Substitutions in a minibinder against a Bacteroidales protein

The target was a large polyvalent protein-associated domain-containing protein from Bacteroidales, or possibly one domain of it.

Target sequence: MDFKEIPTDCSREAIKIREKIIKDYYAQWISEHPDKKIWNKNLGAYIHIKFLSINETYEKASRRYESTLAVLNLTEVLEKAVKVGECPAKRNTRNQKQFEKLYMMQFGNVKLTVGLQRSNQELVQYCITVPQQQSKVK

Starting minibinder, 85 residues: HEEESPEERRRRLAYYYTVRMFEVQDKLGLSASFFEGDGAHDYDALKSSAAYQALSDEEKEAFLRGLSFNLEPEEAAEALRRLEQ

A model of the two together, with the target as the first chain:
């Protein structure tokens, strides 16, 4: 995919453009990966892309230029991310009710969150972000 | 030879209808919460909504075909059953 002309600012217009870029990227990715899964070496398991993955990701990652770039490297992020923690899924969040826990995974500065789906024990991509620079306190 | 193979056609249609589905999803104002993964969808309410009924036949077909490429088979079958009835 050609990444030219991705806006970098935080205006509503830039976010809408990045949303369309992410949606188009997923549409292309899905067309090229009909089984909708990628093997992750660290977990020794497939990470699945579901419709929820796409919907959650374009709404969140489009907020920041760096997060959008991370999504446009989807296959490498999914293949190479390393589990650095886990936490219980939040019961009060409708988007997380289907998961029993979340795996927190890292690839460079990219944070990948993967949910363990209750119904079938599949690992599902939930969220991809590049966190903003942290405060230097602590 | 410029004939499109069955695989090339499938990739093209999957791409096209997924893009069209997102366009229709935006028109309908649907968010990620509508498509929660444990099957809690309200397709009957969607079908009855003014926004859905205002869609063209092409937009409705594109939405349904895009869902078929993107939802699990059981979920796609349920959406089609509810929205086409």
């Amino acid at each position: 995919m050609d990444f030219k002309e991705i806006p970098t600012d935080c205006s509503r217009e830039a976010i809408k453009i990045r949303e369309k870029i992410i949606k188009d990227y997923y549409a292309q990715w899905i067309s090229e990966h009909p089984d909708k899964k990628i093997w992750n070496k660290n977990l020794g398991a497939y990470i699945h892309i579901k419709f929820l993955s796409i919907n959650e990701t374009y709404e969140k990652a489009s907020r920041r230029y760096e997060s959008t770039l991370a999504v446009l490297n989807l296959t490498e992020v999914l293949e190479k991310a390393v589990k650095v923690g886990e936490c219980p899924a939040k019961r009060n969040t409708r988007n997380q009710k289907q998961f029993e826990k979340l795996y927190m995974m890292q690839f460079g500065n990219v944070k990948l969150t993967v949910g363990l789906q209750r119904s079938n024990q599949e690992l599902v991509q939930y969220c991809i972000t590049v966190p903003q620079q942290q405060s230097k306190v602590k | 030879h410029e004939e499109e193979s069955p695989e090339e056609r499938r990739r093209r249609l999957a791409y096209y209808y997924t893009v069209r589905m997102f366009e229709v999803q935006d028109k309908l104002g649907l968010s990620a919460s509508f498509f929660e993964g444990d099957g809690a969808h309200d397709y009957d309410a969607l079908k009855s909504s003014a926004a859905y009924q205002a869609l063209s036949d092409e937009e409705k077909e594109a939405f349904l075909r895009g869902l078929s490429f993107n939802l699990e088979p059981e979920e796609a079958a349920e959406a089609l059953r509810r929205l086409e009835q």

Every structure and binding outcome described here was computed, not measured.

The starting design laid its first helix against a mostly helical patch of the target. Binder Arg11, Ala14, Tyr15 and Thr18 covered the target surface formed by Asp24, Ala27, Gln28 and Ser31, while binder Asp26 made a salt bridge with target Lys23. Target Phe51 sat among the binder's Met21, Phe22, Phe35, Leu67, Asn70 and Leu71. Each round altered the best design so far, called the reference.

Round 1. N70F replaced an asparagine in binder helix 4 that touched target Phe51 and made a backbone hydrogen bond to target Lys36. Relative to the reference, predicted binding deteriorated. The new ring reached target Ile30, Phe51 and Ile54, but the hydrogen bond disappeared and binder Leu71 lost contact with Phe51. The bulky ring may have gained its contacts at a neighbour's expense.

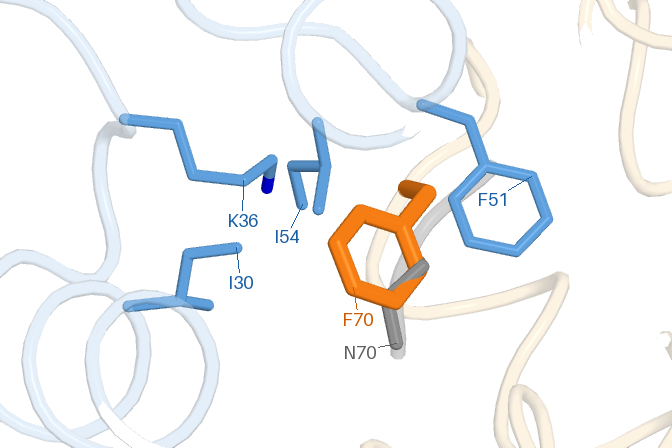
N70F is shown with target Ile30, Lys36, Phe51 and Ile54, the old side chain in gray, the new in orange and the target residues in blue. Only one of the repeated predictions is pictured each time, with dashes for its possible hydrogen bonds; a bond that most other predictions lack is treated as absent in the text.

Round 2. F35H and N70K together changed a binder loop phenylalanine and the same asparagine, both of which lay against target Phe51. The pair made the predicted interaction far weaker. The variant could not be placed reliably on the target. Putting polar and charged groups beside an aromatic ring probably cost hydrophobic packing, although neither substitution could be blamed alone.

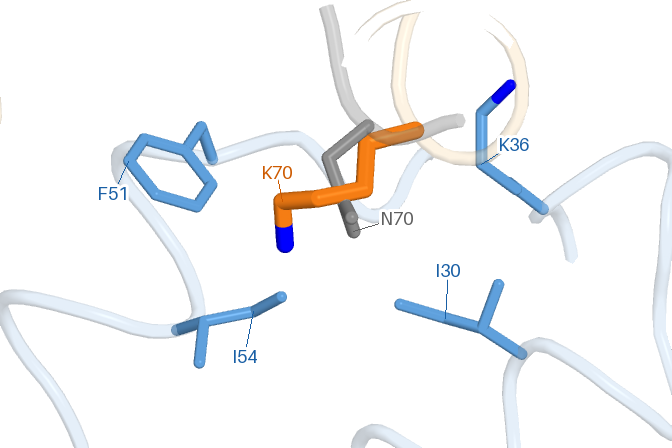
N70K is shown with target Ile30, Lys36, Phe51 and Ile54.

Round 3. L67R put arginine in place of a leucine in binder helix 4 that rested on target Phe51. By the model's reckoning, the variant was a weaker binder than the reference. Arginine only grazed Phe51, and a new contact between binder Phe35 and target Asn55 did not make up the difference. A flexible, charged side chain was presumably a poorer partner for the ring than leucine's compact hydrocarbon.

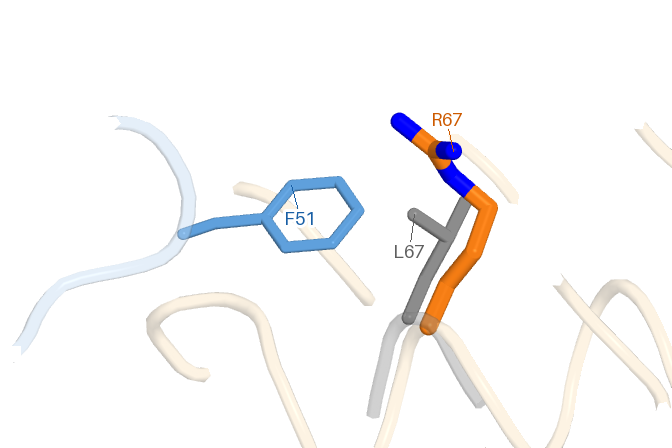
L67R is shown beside target Phe51.

Round 4. E72I exchanged a binder loop glutamate, which formed a salt bridge with target Lys50, for isoleucine. The substitution reduced predicted binding. Isoleucine found no lasting partner, and binder Asn70 lost its hydrogen bond to target Lys36, although binder Glu36 gained one to target Asn95. The missing charge pair was the likeliest cause.

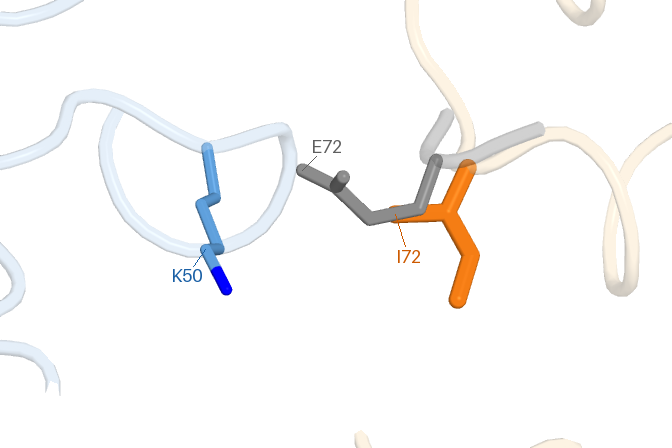
E72I is shown beside target Lys50.

Round 5. F22Q changed a phenylalanine in binder helix 1 that nestled against target Lys23, Phe51 and Ile54. Predicted affinity was severely compromised. No dependable bound arrangement emerged. Glutamine's polar amide probably could not replace a broad nonpolar ring against phenylalanine, isoleucine and the hydrocarbon stem of lysine.

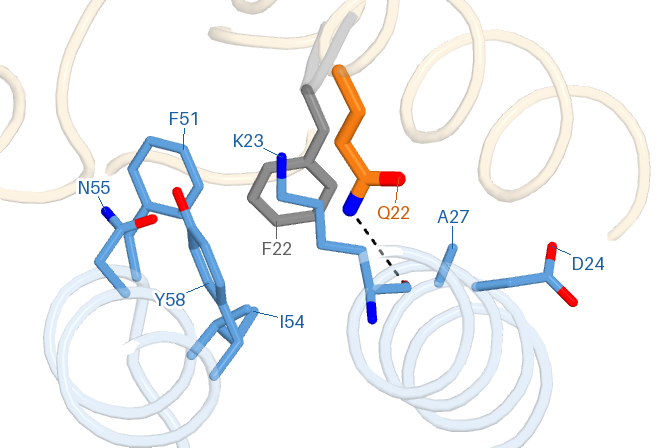
F22Q is shown with target Lys23, Asp24, Ala27, Phe51, Ile54, Asn55 and Tyr58.

Round 6. S31T added a methyl group to a binder loop serine that only brushed target Glu59. Predicted binding improved, and this variant became the reference. Threonine touched Glu59 just as lightly, so the contacts did not explain the gain. Its branched side chain may have steadied the loop.

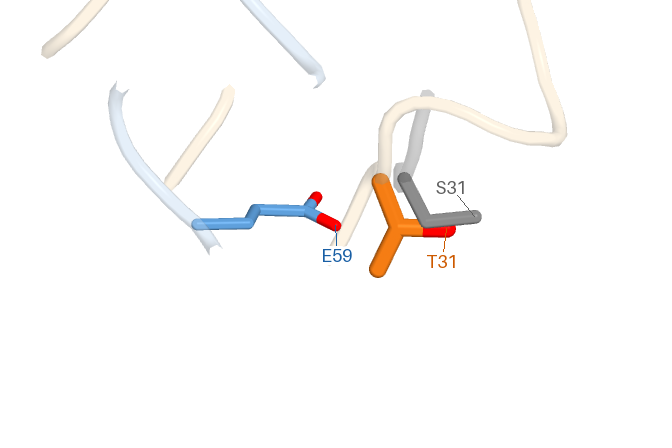
The binder's S31T is shown beside target Glu59.

Round 7. T18F enlarged a threonine in binder helix 1 that sat against target Ala27. Relative to the reference, it made the modelled interaction far weaker. The binder's position on the target became uncertain. Helices often approach closely over an alanine, so there was probably no room for a phenyl ring.

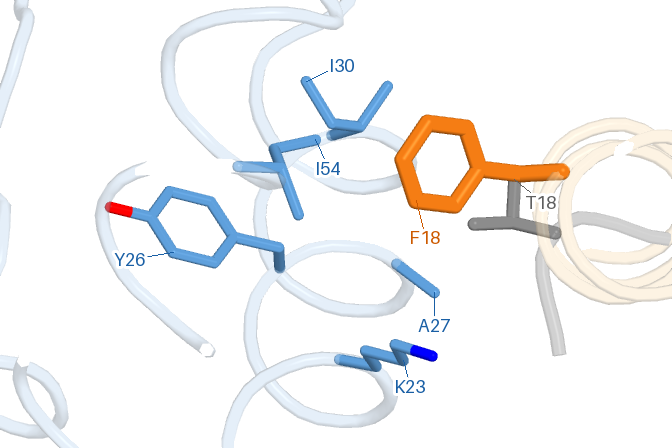
T18F is shown with target Lys23, Tyr26, Ala27, Ile30 and Ile54.

Round 8. F22E introduced glutamate where the binder's ring had met target Lys23, Phe51 and Ile54. The model rated the variant a far weaker binder than the reference and gave no trustworthy placement for it. Glutamate could in principle pair with Lys23, but losing the ring and putting a charge on a nonpolar patch likely outweighed any such attraction.

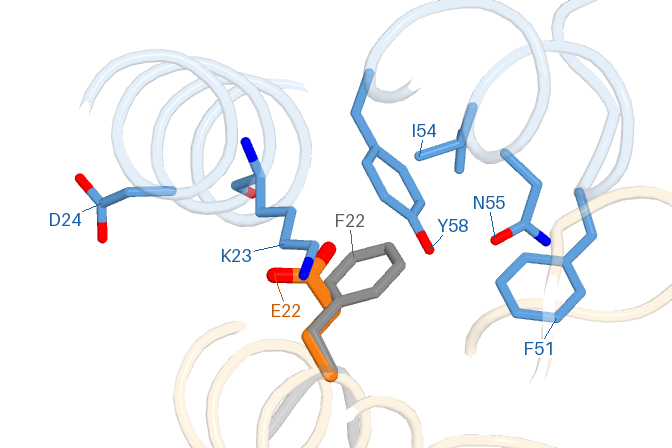
F22E, laid onto the earlier design's pose, is shown with target Lys23, Asp24, Phe51, Ile54, Asn55 and Tyr58.

Round 9. L67A shortened the leucine in binder helix 4 that leaned on target Phe51. In this binder, the change reduced computed binding. Alanine made no persistent contact with the target. Taken with the arginine result, this suggested that the position needed a side chain both nonpolar and long enough to reach the ring.

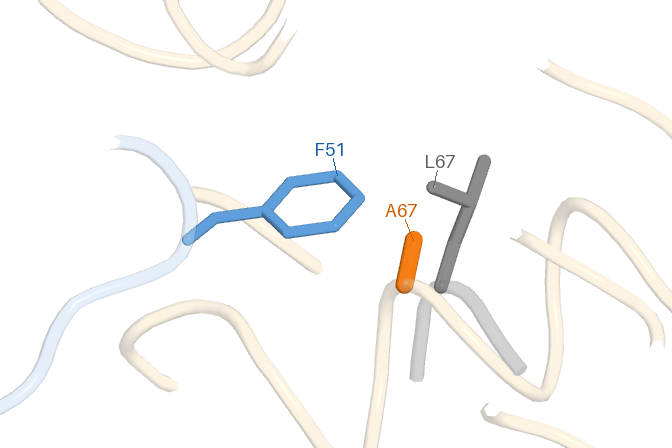
L67A is shown beside target Phe51.

Round 10. F22S and Q25V came together in binder helix 1, where Phe22 touched target Lys23, Phe51 and Ile54, and Gln25 hydrogen-bonded to target Asn55 and Tyr58. Expected affinity fell sharply. The complex was too uncertain for new contacts to be read. Loss of the ring could have been enough, judging by the earlier Phe22 substitutions, but the share due to valine was not isolated.

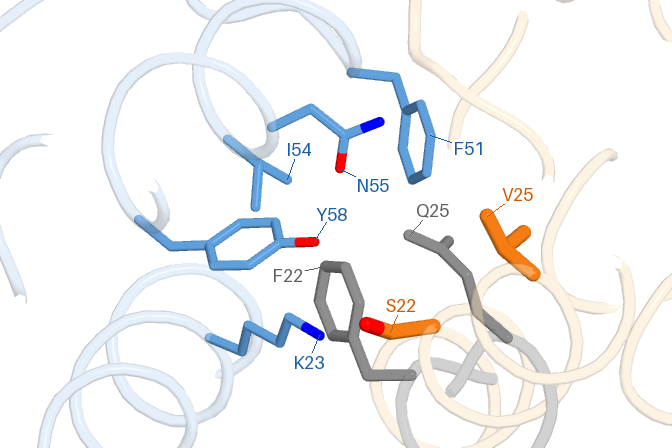
F22S and Q25V are shown with target Lys23, Phe51, Ile54, Asn55 and Tyr58.

Round 11. T31Y placed tyrosine at the binder loop position where threonine lightly touched target Glu59. Against the reference, modelled binding worsened. Tyrosine also only skimmed Glu59, leaving no clear explanation in the contacts. Since both serine and threonine did better, the loop may have preferred a small side chain.

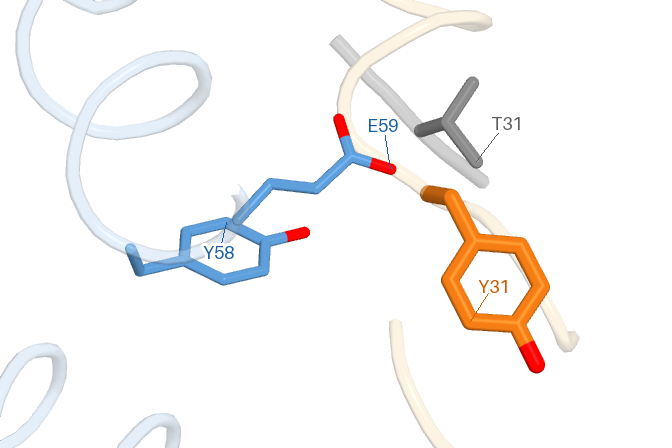
T31Y is shown with target Tyr58 and Glu59.

Round 12. E72D shortened the binder loop acid that paired with target Lys50, while E84R reversed a charge in binder helix 5 that had no regular target contact. Together they made the predicted interaction stronger, and both joined S31T in the reference. Asp72 kept the salt bridge and also packed against Lys50, and binder Gly37 gained a backbone hydrogen bond to target Gln98. Arg84 remained without a steady partner. A snugger charge pair was a plausible reason, but the effects of the two substitutions were not separated.

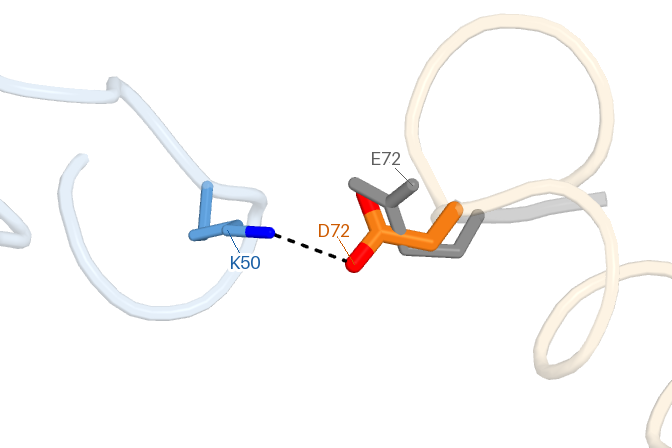
E72D is shown beside target Lys50.

Round 13. Q25M replaced the glutamine in binder helix 1 that hydrogen-bonded to target Asn55 and Tyr58. By the model's reckoning, the variant was about as good a binder as the reference, and it was not kept. Methionine settled against target Phe51, and binder Arg11, Thr18 and Ala32 gained contacts with target Glu32, Tyr26 and Phe51, respectively. The glutamine's hydrogen bonds were lost, as were links from the binder's loop to target Glu59, Arg94 and Gln98. The added packing seemed roughly to balance these losses.

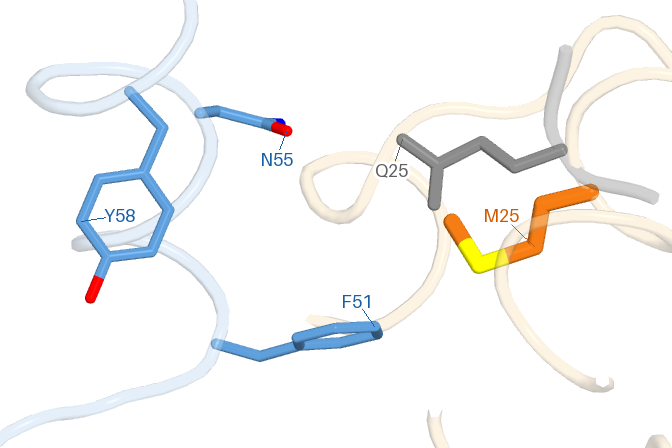
Q25M is shown with target Phe51, Asn55 and Tyr58.

Round 14. D72L swapped the binder aspartate that touched and formed a salt bridge with target Lys50 for a similarly shaped but uncharged leucine. This lowered predicted binding. Leucine made only glancing contact with Lys50, and the backbone hydrogen bonds from binder Gly37 to target Gln98 and from binder Asn70 to target Lys36 disappeared. As with isoleucine, a hydrocarbon apparently could not stand in for the negative charge.

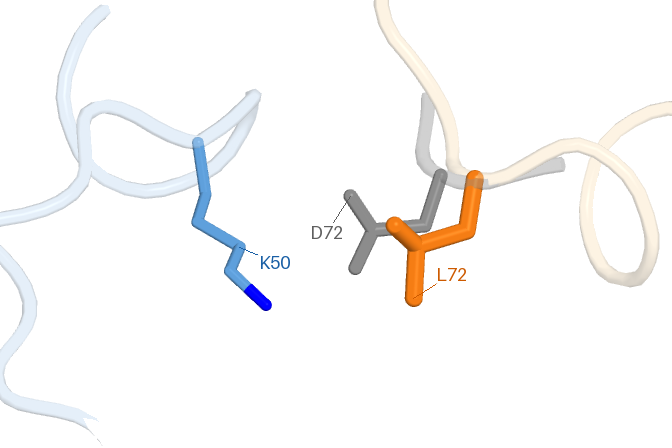
D72L is shown beside target Lys50.

Round 15. N70V put valine in place of the asparagine in binder helix 4, which touched target Phe51 and made a backbone hydrogen bond to target Lys36. Predicted affinity improved, and the substitution was carried into the reference. Valine stayed against Phe51 and formed a backbone-to-backbone hydrogen bond with it, replacing the bond to Lys36. The binder's loop contacts with target Arg94 and Gln98 were lost. A compact nonpolar side chain probably suited the space beside the ring, avoiding both phenylalanine's bulk and lysine's charge.

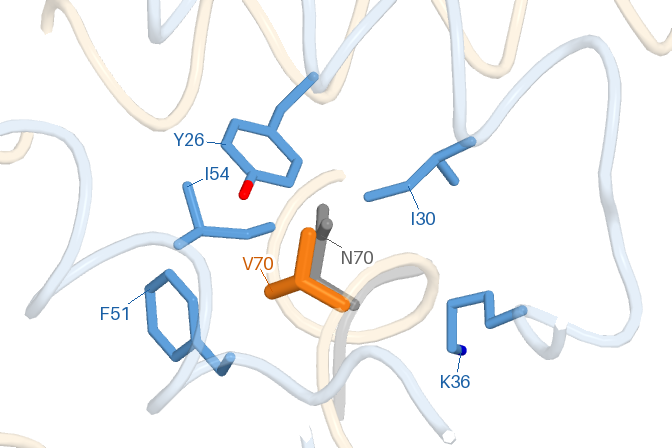
N70V is shown with target Tyr26, Ile30, Lys36, Phe51 and Ile54.

Round 16. F35Y added a hydroxyl to the binder loop phenylalanine that lay against target Phe51. Predicted binding persisted essentially unchanged, and the reference kept phenylalanine. Tyrosine made the same contact, suggesting that the ring did the work and the hydroxyl was merely tolerated.

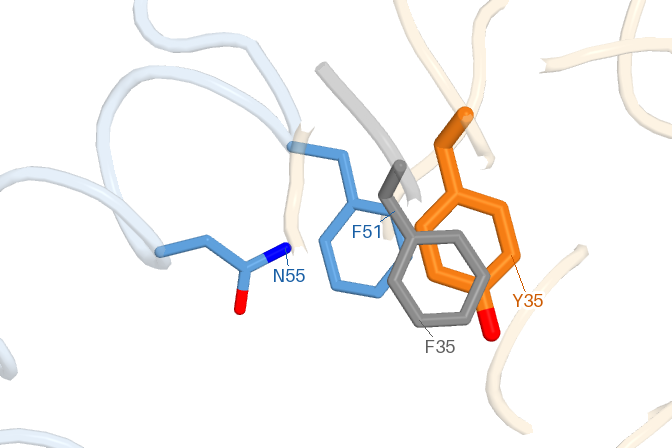
F35Y is shown with target Phe51 and Asn55.

Round 17. D57P replaced an aspartate in binder helix 4 that had no stable contact with the target. It left the modelled interaction neither clearly stronger nor clearly weaker, and was not retained. Proline did not engage the target either. It often disrupts helices, but is commonly tolerated near their start, which may have applied here.

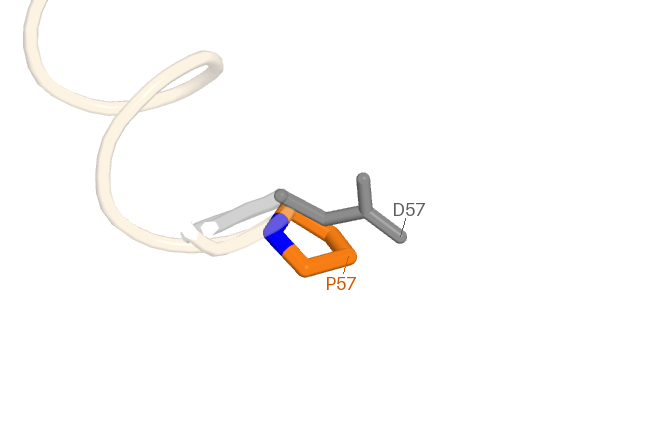
D57P is shown with no target residue close enough to be drawn.

The best design overall was the one from round 15, carrying S31T, N70V, E72D and E84R. It was predicted to bind far better than the starting design, and its interface was modelled with confidence.

Final sequence: HEEESPEERRRRLAYYYTVRMFEVQDKLGLTASFFEGDGAHDYDALKSSAAYQALSDEEKEAFLRGLSFVLDPEEAAEALRRLRQ

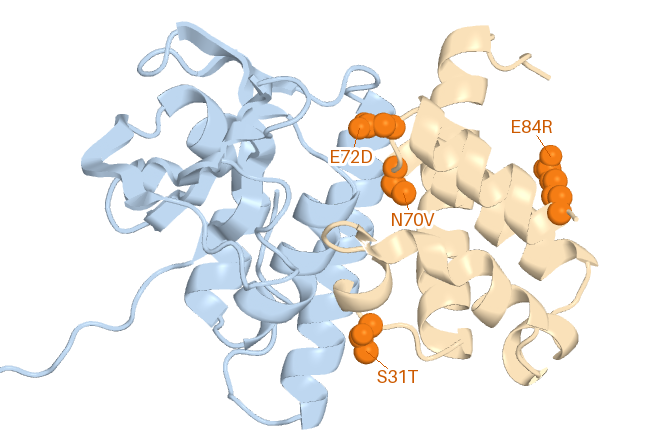
The whole final complex is shown with the target in pale blue, the binder in pale orange and the side chains that differ from the start as orange spheres.

The predictions favored, above all, a well-fitted nonpolar enclosure for target Phe51, built in the final design from binder Met21, Phe22, Phe35, Leu67, Val70 and Leu71. Phe22, which also met target Lys23 and Ile54, appeared central, since every variant with a polar or charged residue there fared far worse. Binder position 67 did best with leucine and position 70 with compact valine, while position 35 accepted either phenylalanine or tyrosine. Along helix 1, position 18 favored small threonine over a ring opposite target Ala27.

Around this core, the predictions favored an acid at binder position 72 to pair with target Lys50, with aspartate tested only alongside Arg84. They also preferred threonine at binder position 31, for unclear reasons, and allowed either glutamine or methionine at position 25. The salt bridge from binder Asp26 to target Lys23 remained in the final design but was never tested. The changes to avoid, by these predictions, were charge or lost hydrophobic surface around target Phe51, large rings at binder positions 18, 31 and 70, and a hydrocarbon in place of the acid facing target Lys50.